Biochemist: The target is ribonuclease P protein component 2 from a Candidatus Woesearchaeota archaeon.

Target sequence: MKPILPSLREKNRYIVYALKSDKKLKFDDIKMAIEKAHLDFLGELGSASSGIRVMDHFSQNKGIVKVNSKFLDKSRVALMMMDKVKGSKVEVKNVGVSGTLKKAKAKFFNNGGGV

Starting binder sequence: SPSKKELKEIKQEMKNRLNRLKAENSGMSKAALKKYLSRIIEKVANMFSPEVKKAIYEALAEVLQ

The predicted pose of the binder on its target:
């Protein structure tokens, strides 16, 4: 199979998120809440079209979400609108964006100047 | 930057979500609801570019009419 030209490739973006909560949160519950937040904001078709994937890179209430670049801002809005994980109040913090998983991981472990 | 189409979609999706929040909080006074929704929007909007921020605030204004 021939490689697709770079300008025709589906581009992905990686959103780094952090959650503030008074309670210990399990990753599986956070993943479900993020998926629900996208369903609530975008609907089933919009959420599916976003290509959303909650990445397994998760530690200390920080993680990474992969989305289609066309859905970057919509996904960031969906995340910022999220206020509960399994009934417990949460606040989404430090939402950063990168074009590669490697850079997203760096932001996750190093507080290097995300924009 | 998001396209004009993307901004219009963000605005409509935000309106839909805000209307659901309004319905979920139907027991609040009109003044309390305005304050509640405005706090949410201020927090969300501060994370975005001027174009997206404008769309989000337009959605709020239309829901509060």
């Amino acid at each position: 199979m021939k490689p697709i030209l770079p300008s025709l490739r589906e581009k992905n973006r990686y959103i780094v998120y952090a959650l503030k909560s008074d309670k210990k949160l399990k990753f599986d519950d956070i993943k479900m809440a993020i998926e629900k937040a996208h369903l609530d904001f975008l609907g089933e078709l919009g959420s599916a079209s976003s290509g959303i994937r909650v990445m397994d890179h998760f530690s200390q209430n920080k993680g990474i979400v992969k989305v289609n670049s066309k859905f970057l801002d919509k996904s960031r809005v969906a995340l910022m609108m999220m206020d509960k994980v399994k009934g417990s109040k949460v606040e989404v913090k430090n939402v950063g964006v990168s074009g590669t998983l490697k850079k997203a991981k760096a932001k996750f472990f190093n507080n290097g100047g995300g924009v | 930057s998001p396209s004009k189409k993307e901004l219009k979609e963000i605005k409509q999706e935000m309106k839909n979500r805000l209307n659901r929040l309004k319905a979920e909080n139907s027991g609040m006074s009109k003044a309390a609801l305005k304050k509640y929704l405005s706090r949410i929007i201020e927090k969300v909007a501060n994370m975005f570019s001027p174009e997206v921020k404008k769309a989000i605030y337009e959605a709020l204004a239309e829901v509060l009419q």

Structural biologist: All structures and binding outcomes here are computed predictions, not measurements.

Biochemist: The first round pairs I10Q with I40A. Binder I10, in helix 1, rests against target K74, and I40, in helix 2, against target M81. Is the variant predicted to bind less or more avidly than the starting design?

Structural biologist: Far less avidly, with no reliable binding mode. Making one isoleucine polar and shortening the other probably weakens hydrophobic packing, though their effects can't be separated.

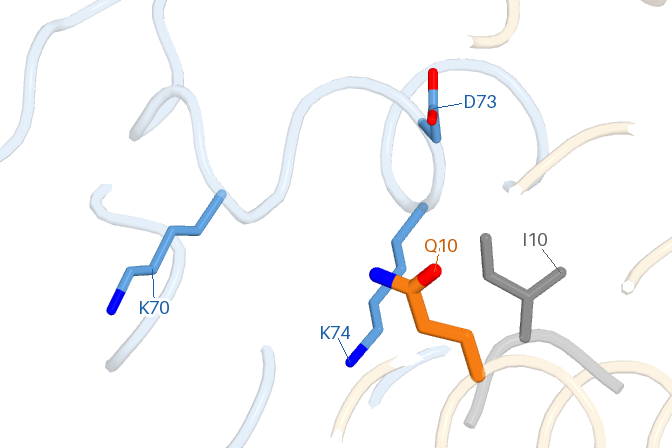
I10Q near target K70, D73 and K74, with the old side chain gray, the new one orange and target residues blue. Throughout, dashed lines are the polar contacts of just the one model drawn; the description keeps to bonds found in a majority of the models.

Biochemist: Binder M14 in helix 1 touches target F41 and M81, and loop residue F48 touches target R76 and V77. Do M14G and F48Y make the modelled binder stickier?

Structural biologist: No, much less sticky, and again its placement is uncertain. Glycine removes a hydrophobic side chain and tends to loosen helices, while tyrosine's hydroxyl may also interfere.

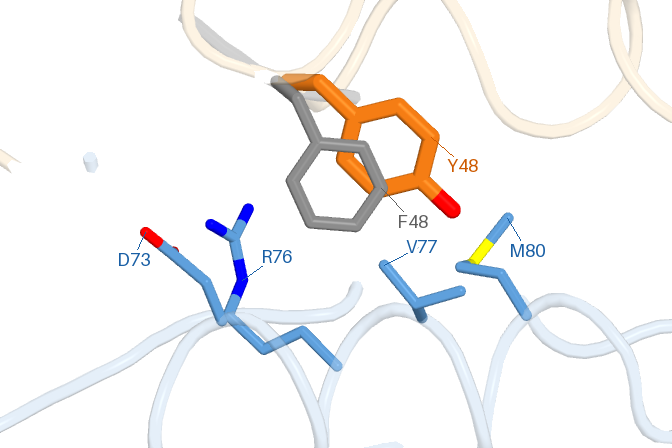
F48Y, laid onto the earlier design's pose, near target D73, R76, V77 and M80.

Biochemist: Binder E13 lies against target F41, and M47, in helix 2, against target M80 and V95. How would you classify E13L with M47Q?

Structural biologist: Strongly affinity-enhancing in the prediction, so this becomes the current lead. L13 packs against target F41, L42 and K74, a largely greasy patch that plausibly suits leucine better than a charged glutamate. Q47 keeps M80 and hydrogen-bonds to the backbone of target N94, while its own backbone bonds to R76. Either mutation could drive the gain.

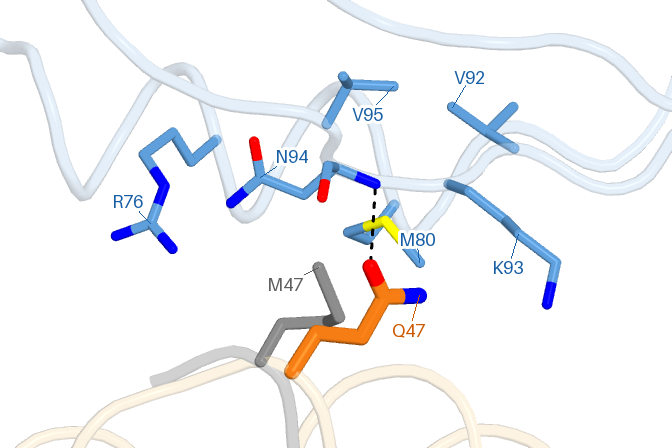
M47Q near target R76, M80 and V92 through V95.

Biochemist: Next come P2A and V44P. Binder P2 grazes target D73, while V44 in helix 2 contacts target M80 and M81. Is predicted binding less or more avid than the current lead's?

Structural biologist: Far less avid. A2 still only grazes D73, and P44 keeps M80 but loses M81. Proline lacks the backbone NH a helix needs, making it the likelier culprit.

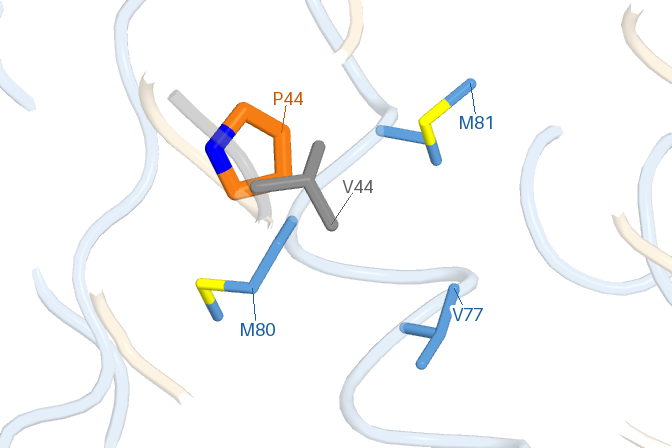
V44P near target V77, M80 and M81.

Biochemist: Binder L13 covers target F41, L42 and K74, and Q47 engages target R76, M80 and N94. Do L13W and Q47H make the binder stickier?

Structural biologist: No, it's predicted to be less sticky. W13 hydrogen-bonds to target D40 and touches F41, V77, A78 and M81, but binder R17 trades its salt bridge with target D40 for one with D83. H47 loses the N94 bond. The bulky indole may be rearranging a fit that suited leucine.

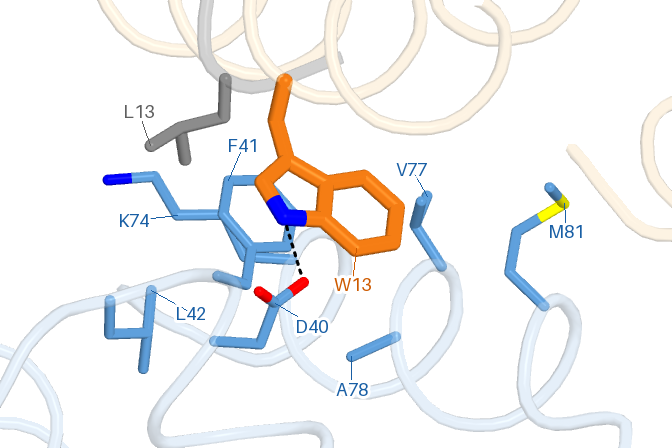
L13W near target D40, F41, L42, K74, V77, A78 and M81.

Biochemist: How do you classify L13E with V52S? The first replaces that same leucine, and the second a helix 3 valine that brushes target D73 and V77.

Structural biologist: Sharply affinity-reducing by computation, with no dependable docked structure. Charge returns to the greasy patch, but the starting design docked with E13, so serine may contribute by weakening helix 3's packing.

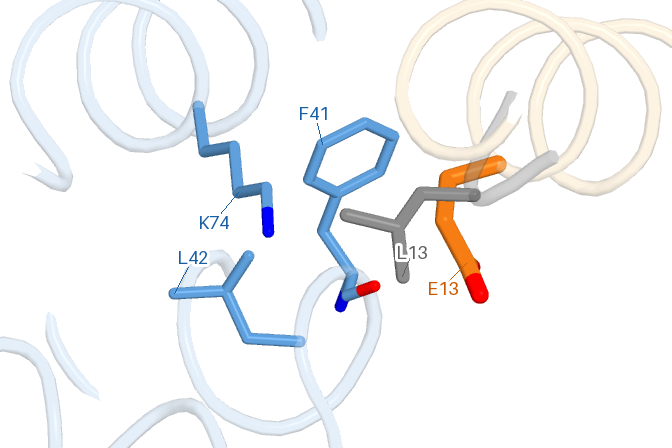
L13E near target F41, L42 and K74.

Biochemist: Now P2F alone, at the loop proline that skims target D73. Less or more avid?

Structural biologist: Far less avid in the model. F2 packs against D73, while binder F48 loses target M80. An aromatic ring is a poor partner for a carboxylate and may nudge the binder out of position.

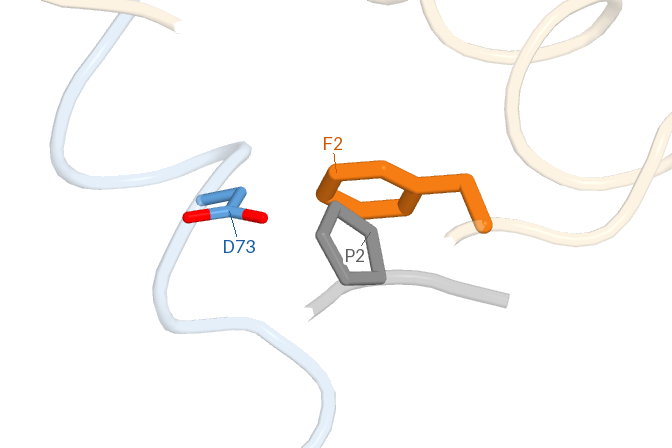
P2F near target D73.

Biochemist: Binder I56 in helix 3 only just reaches target V77. Does I56L make the binder stickier?

Structural biologist: Yes, it's predicted to be stickier and becomes the current lead. L56 has no consistent target contact, but binder K43 gains a hydrogen bond to the backbone of target M80. The benefit is probably indirect, since leucine favors helices and may settle the binder's core.

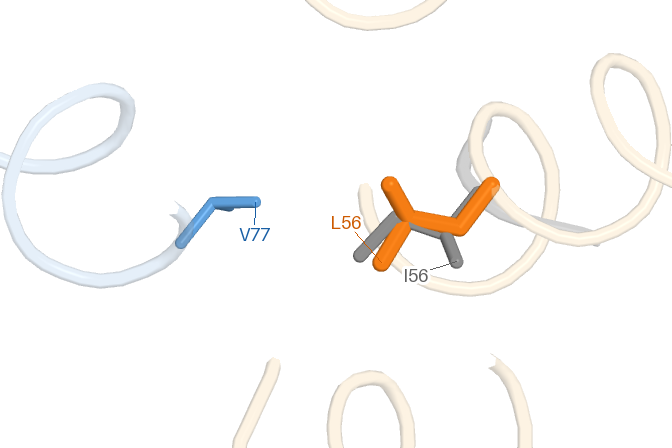
I56L near target V77.

Biochemist: Binder M14 sits on target F41 and M81, and F48 on target R76, V77 and M80. What class is M14V with F48Y?

Structural biologist: Strongly affinity-reducing, as modelled. V14 keeps both partners, and Y48 adds hydrogen bonds to the backbone of target D73 and V77, while binder K43's new bond disappears. Extra bonds need not repay the cost of burying a hydroxyl, and valine is a weaker helix former than methionine. Either could be responsible.

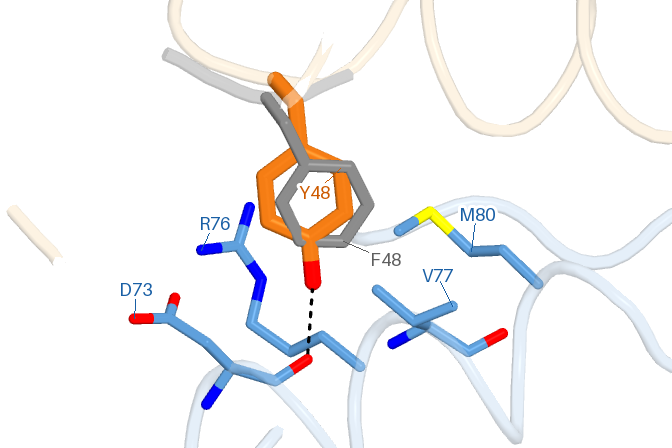
F48Y near target D73, R76, V77 and M80.

Biochemist: In helix 1, binder R17 touches target F41 and forms a salt bridge with D40, whose backbone accepts a hydrogen bond from binder R20. Is R17L with R20Y expected to bind less or more avidly?

Structural biologist: Far less avidly. L17 shifts to target M81, and Y20 finds no lasting partner. Removing both positive charges beside the acidic D40 probably costs an anchor.

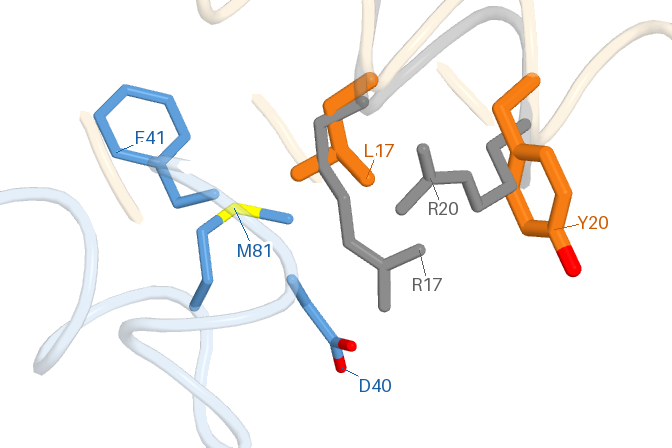
R17L and R20Y near target D40, F41 and M81.

Biochemist: R20P and Q47N replace the binder residues bonding to the backbone of target D40 and N94, respectively. Is that stickier?

Structural biologist: No, less sticky in the prediction. Both bonds vanish, although N47 retains target R76 and M80. Asparagine, one carbon shorter than glutamine, probably can't reach N94, and proline may distort helix 1.

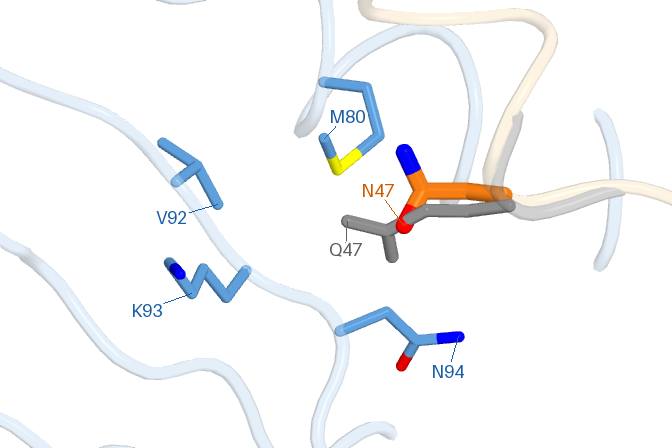
Q47N near target M80, V92, K93 and N94.

Biochemist: Binder I10 now only brushes target F41, D73 and K74, while R17 pairs with target D40. How do you classify I10Y with R17K?

Structural biologist: Heavily affinity-reducing, by prediction. Y10 packs against target D73, K74 and V77 and bonds to D73's backbone. K17 keeps the salt bridge, but binder E9 loses its packing against target K74. Tyrosine may crowd the interface, or lysine may substitute poorly for arginine's broad, flat tip.

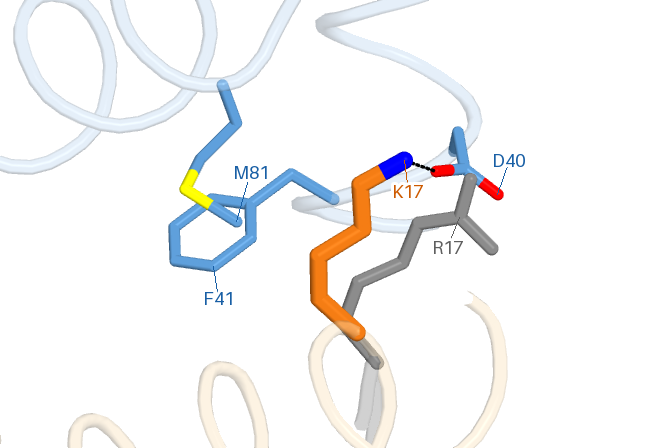
R17K near target D40, F41 and M81.

Biochemist: What about M14L alone, at the methionine contacting target F41 and M81? Less or more avid?

Structural biologist: Less avid, the model says. L14 keeps both partners, so the contacts don't explain it. Perhaps methionine's flexible, unbranched chain fits better than a branched one.

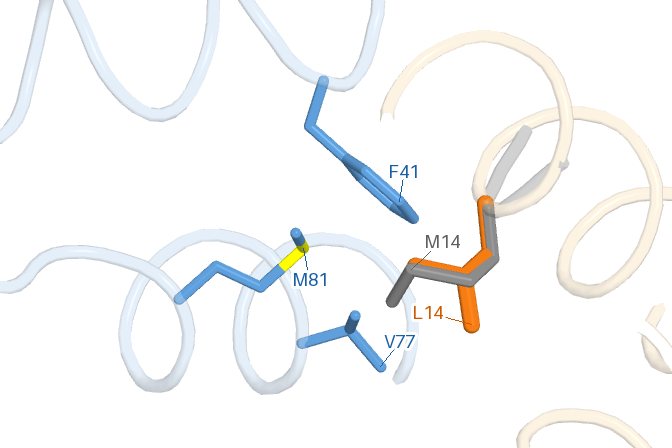
M14L near target F41, V77 and M81.

Biochemist: Binder S49, in the loop before helix 3, has no regular target contact, and V52 grazes target D73. Do S49G and V52I make the binder stickier?

Structural biologist: Yes, computed to be stickier, giving a new current lead. G49 stays clear of the target, while I52 packs against D73. Binder Q47 gains target K93, although the K43 bond to target M80 and Q47's bond to R76 go. Isoleucine's extra carbon may fill a gap, or glycine may relax the loop.

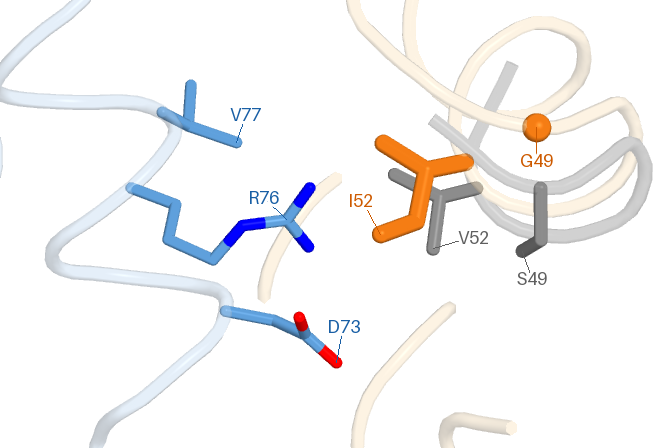
V52I and S49G near target D73, R76 and V77.

Biochemist: Classify L13M with F48W. Binder L13 still meets target F41, L42 and K74, and F48 meets target R76, V77 and M80.

Structural biologist: Predicted to be strongly affinity-reducing. M13 loses L42, W48 swaps M80 for D73, and binder Q47 loses target K93. Both replacements are hydrophobic, which suggests that shape matters at one or both sites.

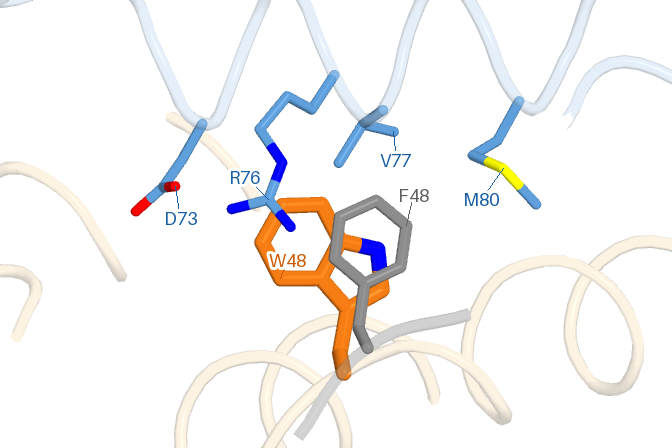
F48W near target D73, R76, V77 and M80.

Biochemist: I52V and L56I restore the original helix 3. Binder I52 rests on target D73, and L56 is just within reach of target V77. Is binding less or more avid?

Structural biologist: Less avid, as computed. Both replacements merely brush V77, and position 52 loses its D73 packing. G49 remains, so the current lead's advantage seems to depend at least partly on helix 3.

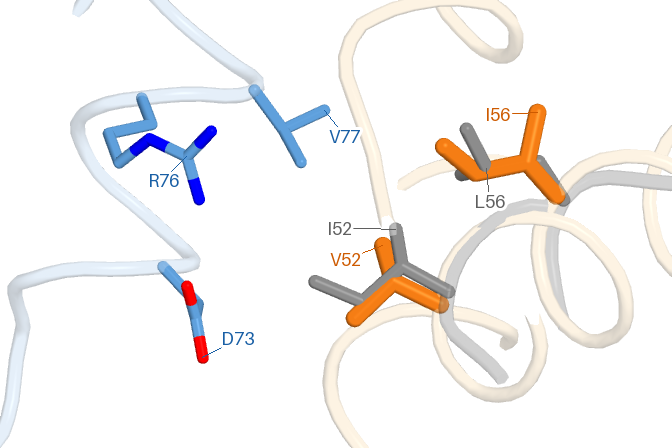
I52V and L56I near target D73, R76 and V77.

Biochemist: Do R17Y and L56V make it stickier? Binder R17 holds target D40 and F41, while L56 skims target V77.

Structural biologist: No, far less sticky in the model. Y17 touches D40, F41 and M81 but cannot form a salt bridge, and V56 makes no steady contact. The lost charge pair and a smaller residue in helix 3 could both matter.

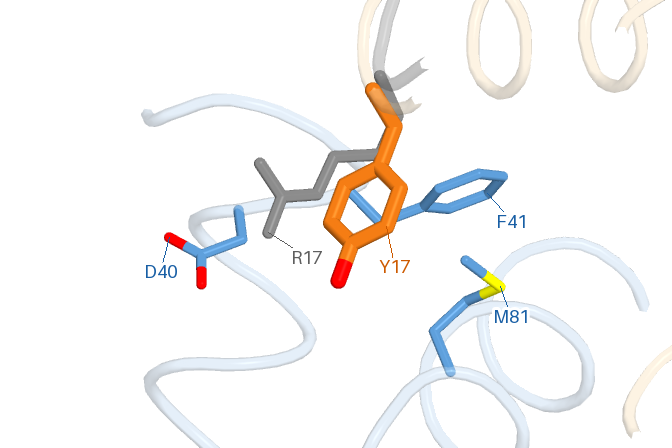
R17Y near target D40, F41 and M81.

Biochemist: And how do you classify R20F, at the arginine that bonds to the backbone of target D40?

Structural biologist: About neutral in predicted affinity, so the current lead stays. F20 has no persistent target contact, implying that the hydrogen bond is dispensable. The earlier losses involving position 20 therefore more likely reflect the accompanying mutations or proline's effect on the helix.

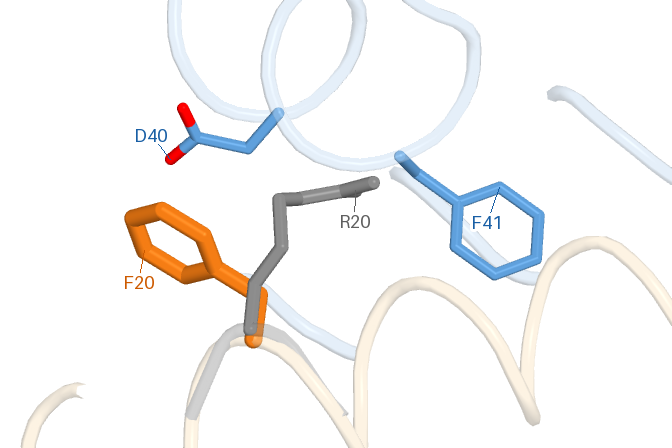
R20F near target D40 and F41.

Biochemist: Which design comes out best overall?

Structural biologist: The one carrying E13L, M47Q, S49G, V52I and I56L. It is predicted to bind far better than the start, with a confidently modelled interface.

Its sequence: SPSKKELKEIKQLMKNRLNRLKAENSGMSKAALKKYLSRIIEKVANQFGPEIKKALYEALAEVLQ

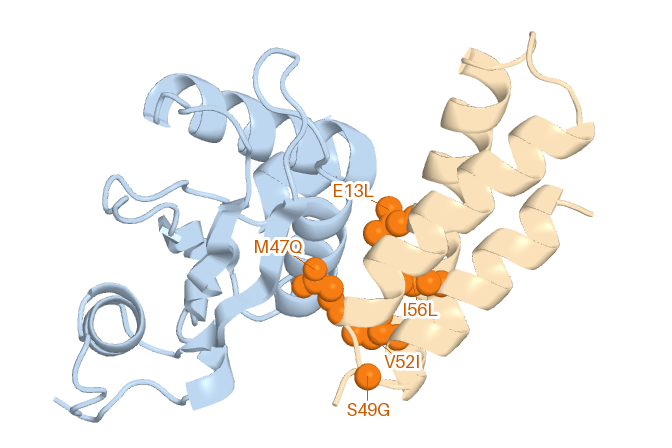
The final complex, with the target pale blue, the binder pale orange and side chains that differ from the start as orange spheres.

Biochemist: So what does this target want from a binder?

Structural biologist: The predictions favor closely fitted hydrophobic side chains over target F41, L42, V77, M80 and M81, supplied by binder L13, M14, I40, V44 and F48. Around these, they favor arginine at 17 for target D40 and glutamine at 47, long enough to reach the backbone of target V92 and N94. Binder E9 also pairs with target K74, though it is never varied. In helix 3, isoleucine at 52 meets target D73 and leucine at 56 probably helps indirectly, while position 20 can do without its arginine.

The predictions disfavor phenylalanine at 2 and leucine at 14. With less certainty, because these mutations come in pairs, they argue against helical prolines, shrinking the hydrophobic residues, losing the charge at 17, and bulkier rings at 10, 13 or 48, even when those add contacts.